A nanobody against ribosomal protein L11 methyltransferase

How does a binder grip a surface that is mostly polar? On ribosomal protein L11 methyltransferase from Betaproteobacteria, the site in question was a helix bearing glutamates, serines and a glycine, followed by a short strand and a loop. Polar groups are comfortable in water, so a binder that covers them must offer something in return.

The target sequence was: MDTQLKNGESVLDYGCGSGILTIASLKLGAGSAVGVDIDEQAIRASKDNAEQNNVDAQFFLPDGLPQGQFDVVVANILANPLRMLGEMLAARTKQGGRIVLSGLLDEQIEELSGIYSQWFDLDPAETEEGWARLSGTKR

The starting nanobody was: QVQLQESGGGLVQPGGSLRLSCAASGFTFSKRMMRWYRQAPGEEREFVAFISRRGTFTNYADSVKGRFTISRDNGKNTLYLQMNSLKPEDTAVYFCVAQALNSQPSWGQGTQVTVSS

This is the structural model for those sequences.
């Protein structure tokens, strides 16, 4: 997680998988961290991993995610969901908060930059070996 | 040196139309994503529209969808914004913004659009 995480911030890890990034954010000083995944087995694994690591991370299916906004929203999911979820992810990001989109292909950066410009001031994209990361600050 | 020069602003009545242009020089225009932003007095800058480098993808702020059209002519190094059905809340300075994928954006100086009875 290359996000500039400040101590005490709240984190949403959308597409958390086994919860590794959710758990790591708490160990790096997040005040709270929530993981979301559509896969029930991923949610069960995430809860087990959080317990084993002695962190108080919470995990939900999308329908179970409580109301509220986060200081940092991280999404590592496929580009098609990101195209459709932009308004929802932006609504979950506090004003002045940050979004990080990771696991993107280079050719996906331009379209997603255009979509997310509606809500975020975007940083220059970061690319490595065919993968890209896009981050920005909520207006 | 990067240069972006907006033009076409002015005073227009509600319901009227304006076409903004942004002439670009000092860089490879076709390798830049382009945006329009606007800023009303005392407000933060607001995203208006986006167009991809080849012009194949566009996106708009909800407040202007259906009324504004972004376009570009890479042969003339010019970005356009066609603004129809203008409203008083469209009153702002409009900025042309150029950005390569991996760099900070470059901003024009802006052109004033005023929509008033």
């Amino acid at each position: 997680m290359d996000t500039q995480l400040k101590n005490g911030e709240s984190v949403l890890d959308y597409g958390c998988g086994s919860g590794i990034l959710t758990i790591a954010s708490l160990k790096l000083g997040a005040g709270s961290a929530v993981g979301v995944d559509i896969d029930e087995q991923a949610i069960r694994a995430s809860k087990d991993n959080a317990e084993q690591n002695n962190v108080d991370a919470q995990f939900f299916l999308p329908d179970g995610l409580p109301q509220g906004q986060f200081d940092v929203v991280v999404a590592n999911i496929l580009a098609n969901p990101l195209r459709m979820l932009g308004e929802m992810l932006a609504a979950r990001t506090k004003q002045g908060g940050r979004i990080v989109l990771s696991g993107l292909l280079d050719e996906q950066i331009e379209e997603l930059s255009g979509i997310y410009s509606q809500w975020f001031d975007l940083d220059p994209a970061e690319t490595e070996e065919g993968w890209a990361r896009l981050s920005g600050t909520k207006r | 040196q990067v240069q972006l020069q907006e033009s076409g602003g002015g005073l227009v009545q509600p319901g009227g139309s304006l076409r903004l242009s942004c002439a670009a020089s000092g860089f490879t225009f076709s390798k830049r994503m382009m945006r329009w932003y606007r800023q009303a007095p005392g407000e933060e800058r607001e995203f208006v529209a986006f167009i991809s480098r080849r012009g194949t993808f566009t996106n708009y702020a909800d407040s202007v969808k259906g009324r504004f059209t972004i376009s570009r002519d890479n042969g003339k190094n010019t970005l356009y914004l066609q603004m129809n059905s203008l409203k008083p809340e469209d009153t702002a300075v409009y900025f042309c913004v150029a950005q390569a994928l991996n760099s900070q954006p470059s901003w024009g100086q802006g052109t004033q659009v005023t929509v008033s009875s």

All structures and binding outcomes here came from a computer model's assessment of each interface, and none was measured. Numbering runs sequentially along each chain and follows no antibody scheme.

At the start, the binder's Met33 in CDR1, Phe50, Ser52 and Arg53 in CDR2, and Leu101 in CDR3 gathered around target Glu110. Further along the helix, binder Phe57 and Asn59 covered target Gly114, while binder Arg35 and the framework residue Phe47 met target Ser117. CDR3 also reached the target loop. This design was our first reference, and a variant replaced the reference only by doing better.

The M33N+F57R+N59S variant, set against the reference, was predicted to be a far weaker binder. Met33 had rested on target Glu110 and Ser113, Phe57 had covered Glu111, Gly114 and Ile115, and Asn59 had hydrogen bonded to the Gly114 backbone. The variant could not be placed reliably. Trading hydrophobic cover for polar groups may have hurt, but no single change could be blamed.

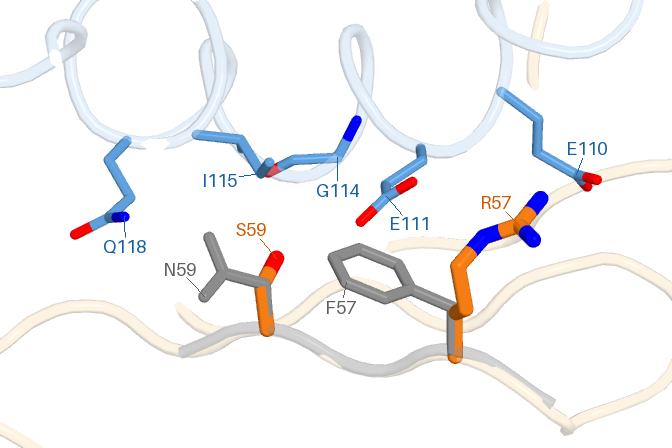
F57R and N59S laid onto the reference pose near target Glu110, Glu111, Gly114 and Ile115, with old side chains gray, new ones orange and target residues blue. In every panel, a dashed line is a polar contact in that particular model; the text goes by what most predictions agree on, which may be fewer bonds.

As a result of S103G, predicted affinity fell sharply. Ser103 in CDR3 had only grazed target Pro124, yet with glycine no dependable pose emerged. So slight a contact did not explain the loss, though glycine might have altered the conformation of this version of the loop.

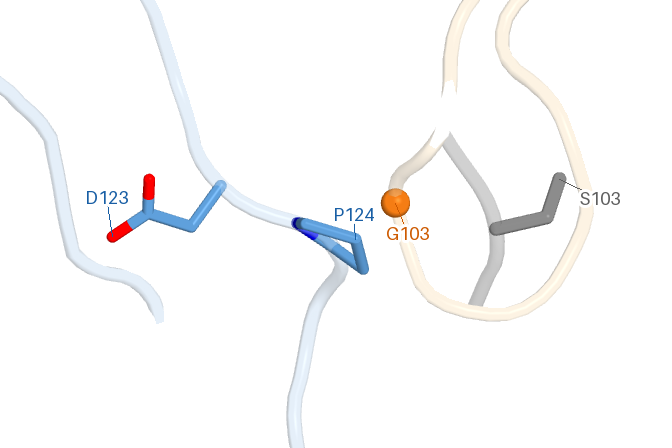
S103G laid onto the reference pose beside target Asp123 and Pro124.

For the R53L+F57Y+N102K variant, modelled binding deteriorated greatly. Arg53 had held target Glu110 through packing, a backbone hydrogen bond and a salt bridge, the last of which leucine cannot form. Tyrosine added a hydroxyl to the ring lying on the helix, and lysine put a charge where Asn102 had skimmed the target loop. With the new pose uncertain, the missing salt bridge was only one suspect.

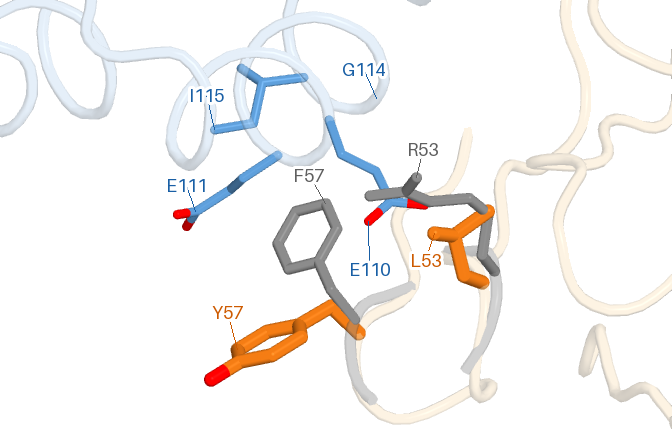
F57Y and R53L laid onto the reference pose near target Glu110, Glu111, Gly114 and Ile115.

The P105A variant was predicted to bind about as well as the reference. Neither proline nor alanine at this CDR3 position kept up contact with the target, and the change was not retained.

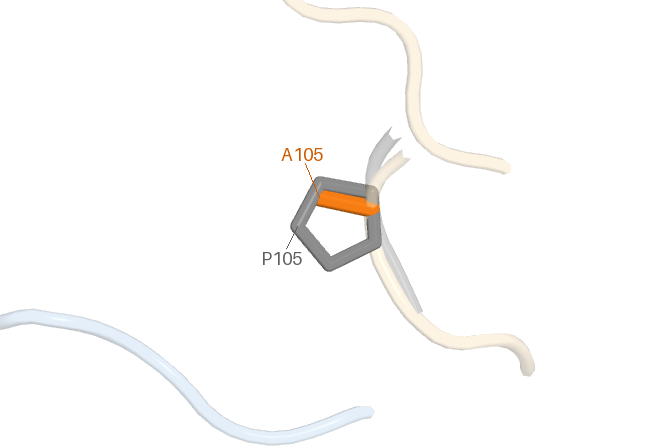
P105A, with no target residue near enough to draw.

With Q104P, computed affinity was neither gained nor lost. Gln104 had leaned on target Pro124 and proline did the same, suggesting that this contact did not need the amide. The reference stayed as it was.

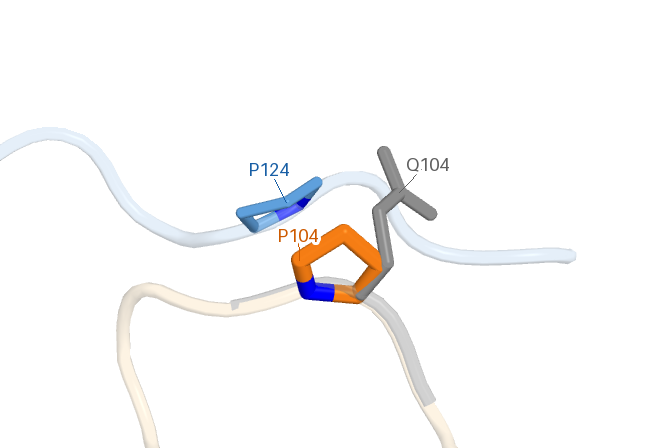
Q104P beside target Pro124.

For the L101I+S103G+Q104P variant, predicted binding improved. Ile101 preserved leucine's packing on target Glu110 and its main-chain hydrogen bond with Ala125, and it also reached Ile109, a hydrophobic partner suited to its branched side chain. Gly103 and Pro104 only brushed target Pro124. Elsewhere, binder Arg45 gained a salt bridge to target Asp121, binder Phe50 met Ser113, and binder Asp62 gained a backbone hydrogen bond to Gln118.

Recall that S103G alone had been very damaging and Q104P alone neutral. The changes apparently depended on one another, perhaps reshaping CDR3 so that the framework could settle against the target. All three were carried forward as the new reference.

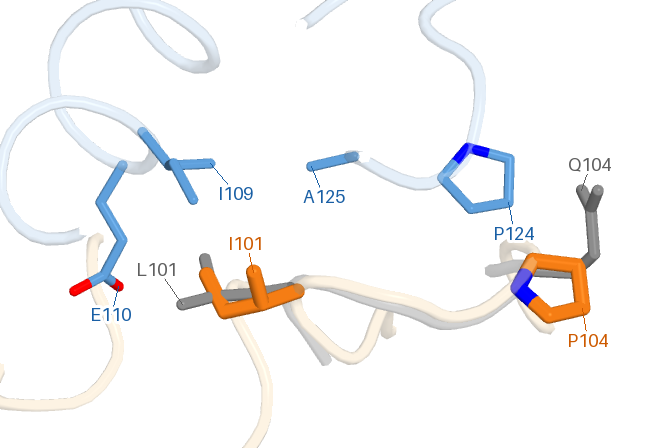
L101I and Q104P with target Ile109, Glu110, Pro124 and Ala125.

The F50Y+R53L+N102S variant, compared with this new reference, was a much weaker binder in the prediction. Phe50 had lain across target Glu110, Ser113 and Gly114, Arg53 had paired with Glu110, and Asn102 had been marginal. No trustworthy pose remained. Losing the positive charge and bringing a hydroxyl into a packed patch were both plausible costs.

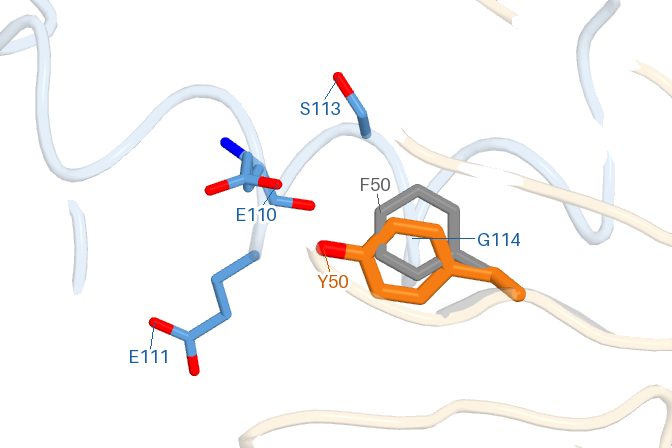
F50Y laid onto the reference pose near target Glu110, Glu111, Ser113 and Gly114.

As a result of F57S, much of the expected affinity was lost. In the reference, the ring rested on target Glu111 and Ile115, whereas the serine variant found no clear placement. This single change suggested that the helix needed a broad hydrophobic cover here, which a small polar side chain could not provide.

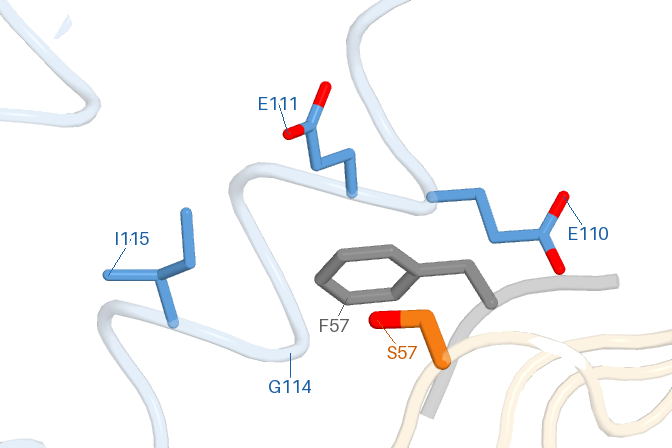
F57S with target Glu110, Glu111, Gly114 and Ile115.

For the F50Q variant, computed binding worsened severely. Phe50 had covered target Glu110, Ser113 and Gly114, and with glutamine the pose became uncertain. A glycine leaves a shallow spot on a helix where a flat ring can approach the backbone, and a flexible amide was probably a poor substitute.

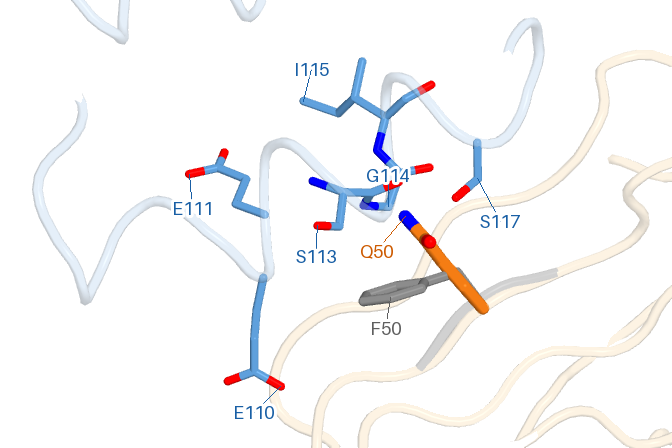
F50Q laid onto the reference pose near target Glu110, Ser113, Gly114 and Ser117.

The R35W+F57N+G103M variant was predicted to bind far more weakly than the reference. Trp35 retained the hydrogen bond to target Ser117 and added packing there, while Met103, like glycine, hardly touched Pro124. Asn57, however, merely grazed target Glu111 and gave up Ile115. Binder Arg45 also lost its salt bridge to Asp121, Phe50 its contact with Ser113, and Asn59 its hydrogen bond to Gly114. This fitted a need for the ring at 57, although the bulky tryptophan could also have disturbed the fit.

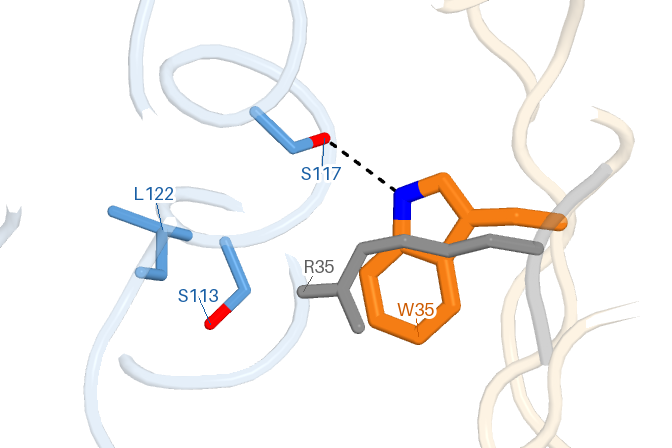
R35W with target Ser113, Ser117 and Leu122.

With F50Y+S52R+N59D, modelled affinity dropped steeply. Phe50 and Ser52 had both sat against target Glu110, and Asn59 had bonded to the Gly114 backbone. There was no reliable new pose to inspect. Arginine may have been too large for serine's place, however attractive its charge, and aspartate lacks asparagine's hydrogen bond donor.

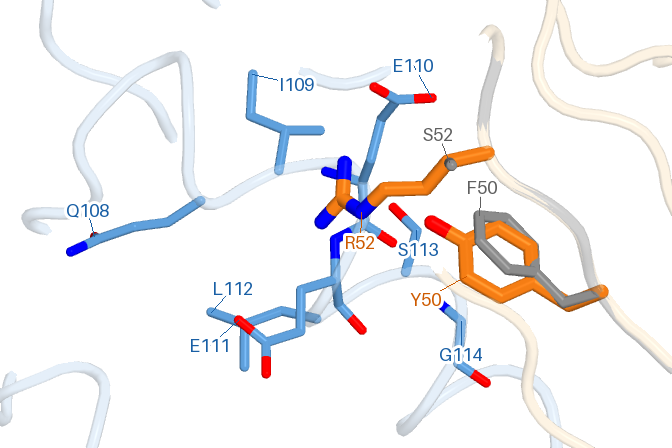
F50Y and S52R laid onto the reference pose along target Gln108 through Gly114.

For the M33I+R53Q+G103Q variant, binding was expected to deteriorate badly. Met33 had touched target Glu110 and Ser113, Arg53 had supplied the countercharge to Glu110, and Gly103 had skimmed Pro124. The variant had no convincing placement. Glutamine can hydrogen bond but cannot make a salt bridge, which again pointed toward Arg53 without isolating it.

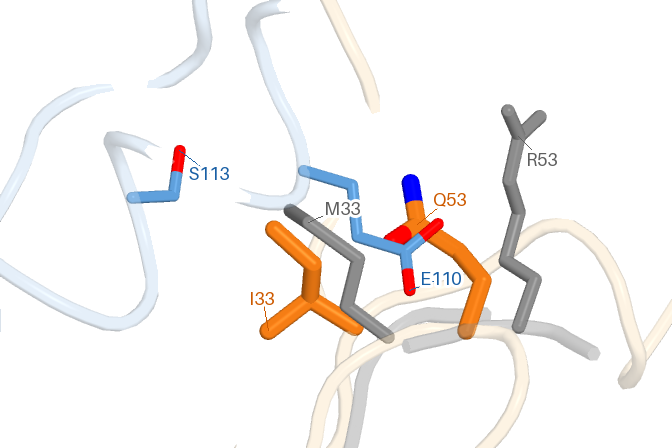
R53Q and M33I with target Glu110 and Ser113.

The Q99F variant, set against the reference, came out as a far weaker predicted binder. Gln99 in CDR3 had lightly touched target Leu122, Asp123 and Pro124, and phenylalanine left the pose unresolved. Those faint contacts explained little, though a rigid nonpolar ring may have been awkward beside the aspartate.

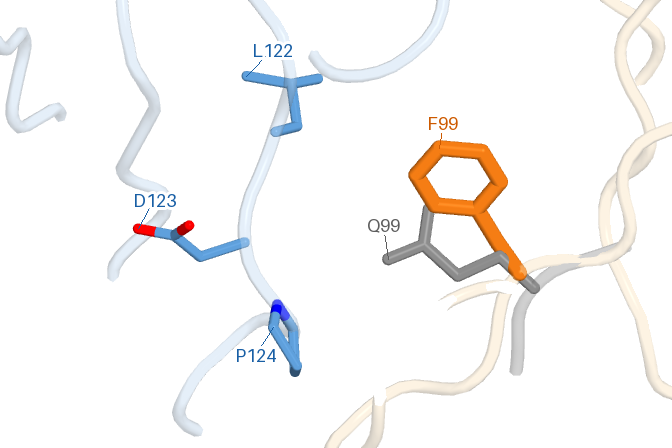
Q99F laid onto the reference pose near target Leu122, Asp123 and Pro124.

As a result of Q99R+N102T+G103S, a great deal of computed affinity was lost. Arg99 turned a faint contact into a salt bridge with target Asp123, while Thr102 and Ser103 no longer steadily touched the target loop. The pose shifted, and binder Arg53 gained a salt bridge to target Asp106 as Phe57 reached Glu110. Meanwhile, binder Met33 left Glu110, Arg35 lost its hydrogen bond to Ser117, and Arg45 lost its bridge to Asp121. The new charge pairs apparently did not make up for the original fit.

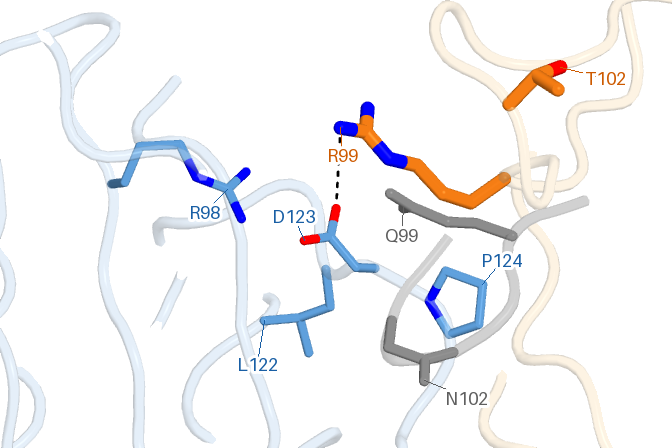
Q99R and N102T near target Arg98, Leu122, Asp123 and Pro124, with the old binder laid onto the new pose.

For the R35K variant, predicted binding persisted essentially unchanged. Lysine hydrogen bonded to target Ser117 as arginine had, so either long, positive donor seemed adequate. The reference kept arginine.

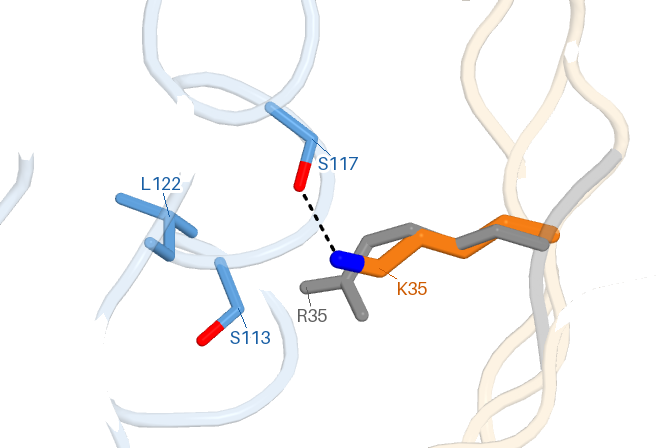
R35K with target Ser113, Ser117 and Leu122.

The I101L+N102I+G103R variant was modelled as a much poorer binder than the reference. Ile101 had packed against target Ile109 and Glu110 and bonded to the Ala125 backbone, with Asn102 and Gly103 at the fringe. No credible pose emerged. Leucine had been workable in the starting loop, so its new neighbours may have contributed, but the effects could not be separated.

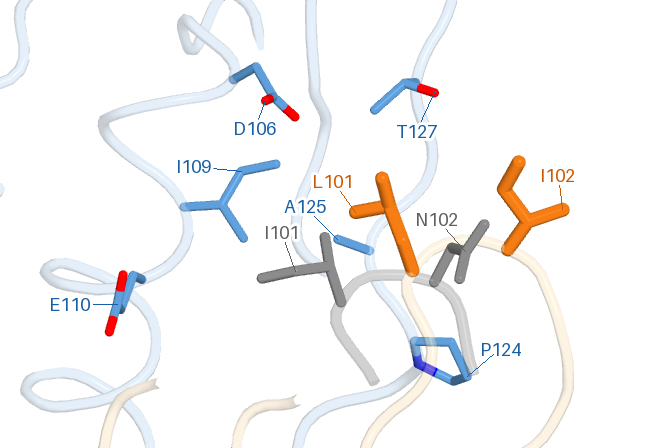
I101L and N102I with target Ile109, Glu110, Pro124 and Ala125.

As a result of R32Y, predicted affinity was gained. Neither arginine nor tyrosine at this CDR1 position made lasting contact with the target, so direct contacts gave no explanation. Tyrosine might have helped support the neighbouring Met33, but that was conjecture. The variant became the reference.

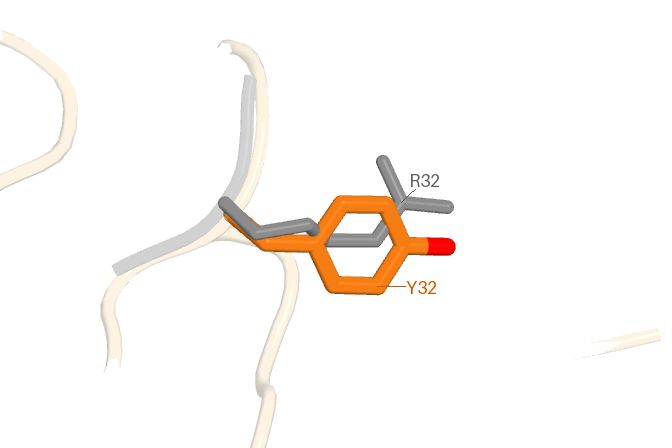
R32Y, with no target residue near enough to draw.

For P105A on this background, computed binding stayed about the same. As before, neither side chain engaged the target steadily, and proline was kept.

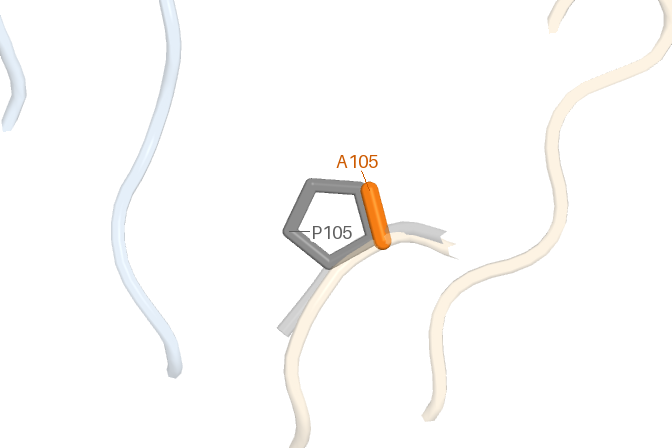
P105A, with no target residue within drawing distance.

The best design overall therefore carried R32Y+L101I+S103G+Q104P. It had a confidently modelled interface and was predicted to bind far better than the starting nanobody.

Its sequence was: QVQLQESGGGLVQPGGSLRLSCAASGFTFSKYMMRWYRQAPGEEREFVAFISRRGTFTNYADSVKGRFTISRDNGKNTLYLQMNSLKPEDTAVYFCVAQAINGPPSWGQGTQVTVSS

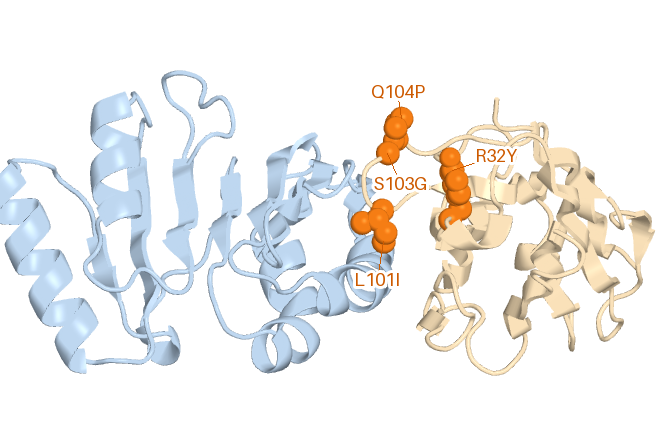
The whole final complex, with the target pale blue, the binder pale orange and the side chains that differ from the start as orange spheres.

So what did this target want? The predictions favored phenylalanines at binder positions 50 and 57, lying over the helix around target Gly114, where single polar replacements were very costly. They favored keeping binder Met33, a small Ser52 and a positive Arg53 around target Glu110, and Asn59 at the Gly114 backbone, although that evidence came from combined changes. At binder position 35, either arginine or lysine served target Ser117. The framework residues Arg45, Phe47 and Asp62 extended the interface to target Ser117, Gln118 and Asp121, but were never varied.

In CDR3, the predictions favored a branched hydrophobic Ile101, reaching target Ile109 and bonded to the Ala125 backbone, in company with Gly103 and Pro104. Away from the interface, they preferred tyrosine at binder position 32 and accepted proline or alanine at 105. They argued against stripping the rings from CDR2, putting phenylalanine at 99, introducing Gly103 on its own, and accepting a new salt bridge at the expense of the existing fit.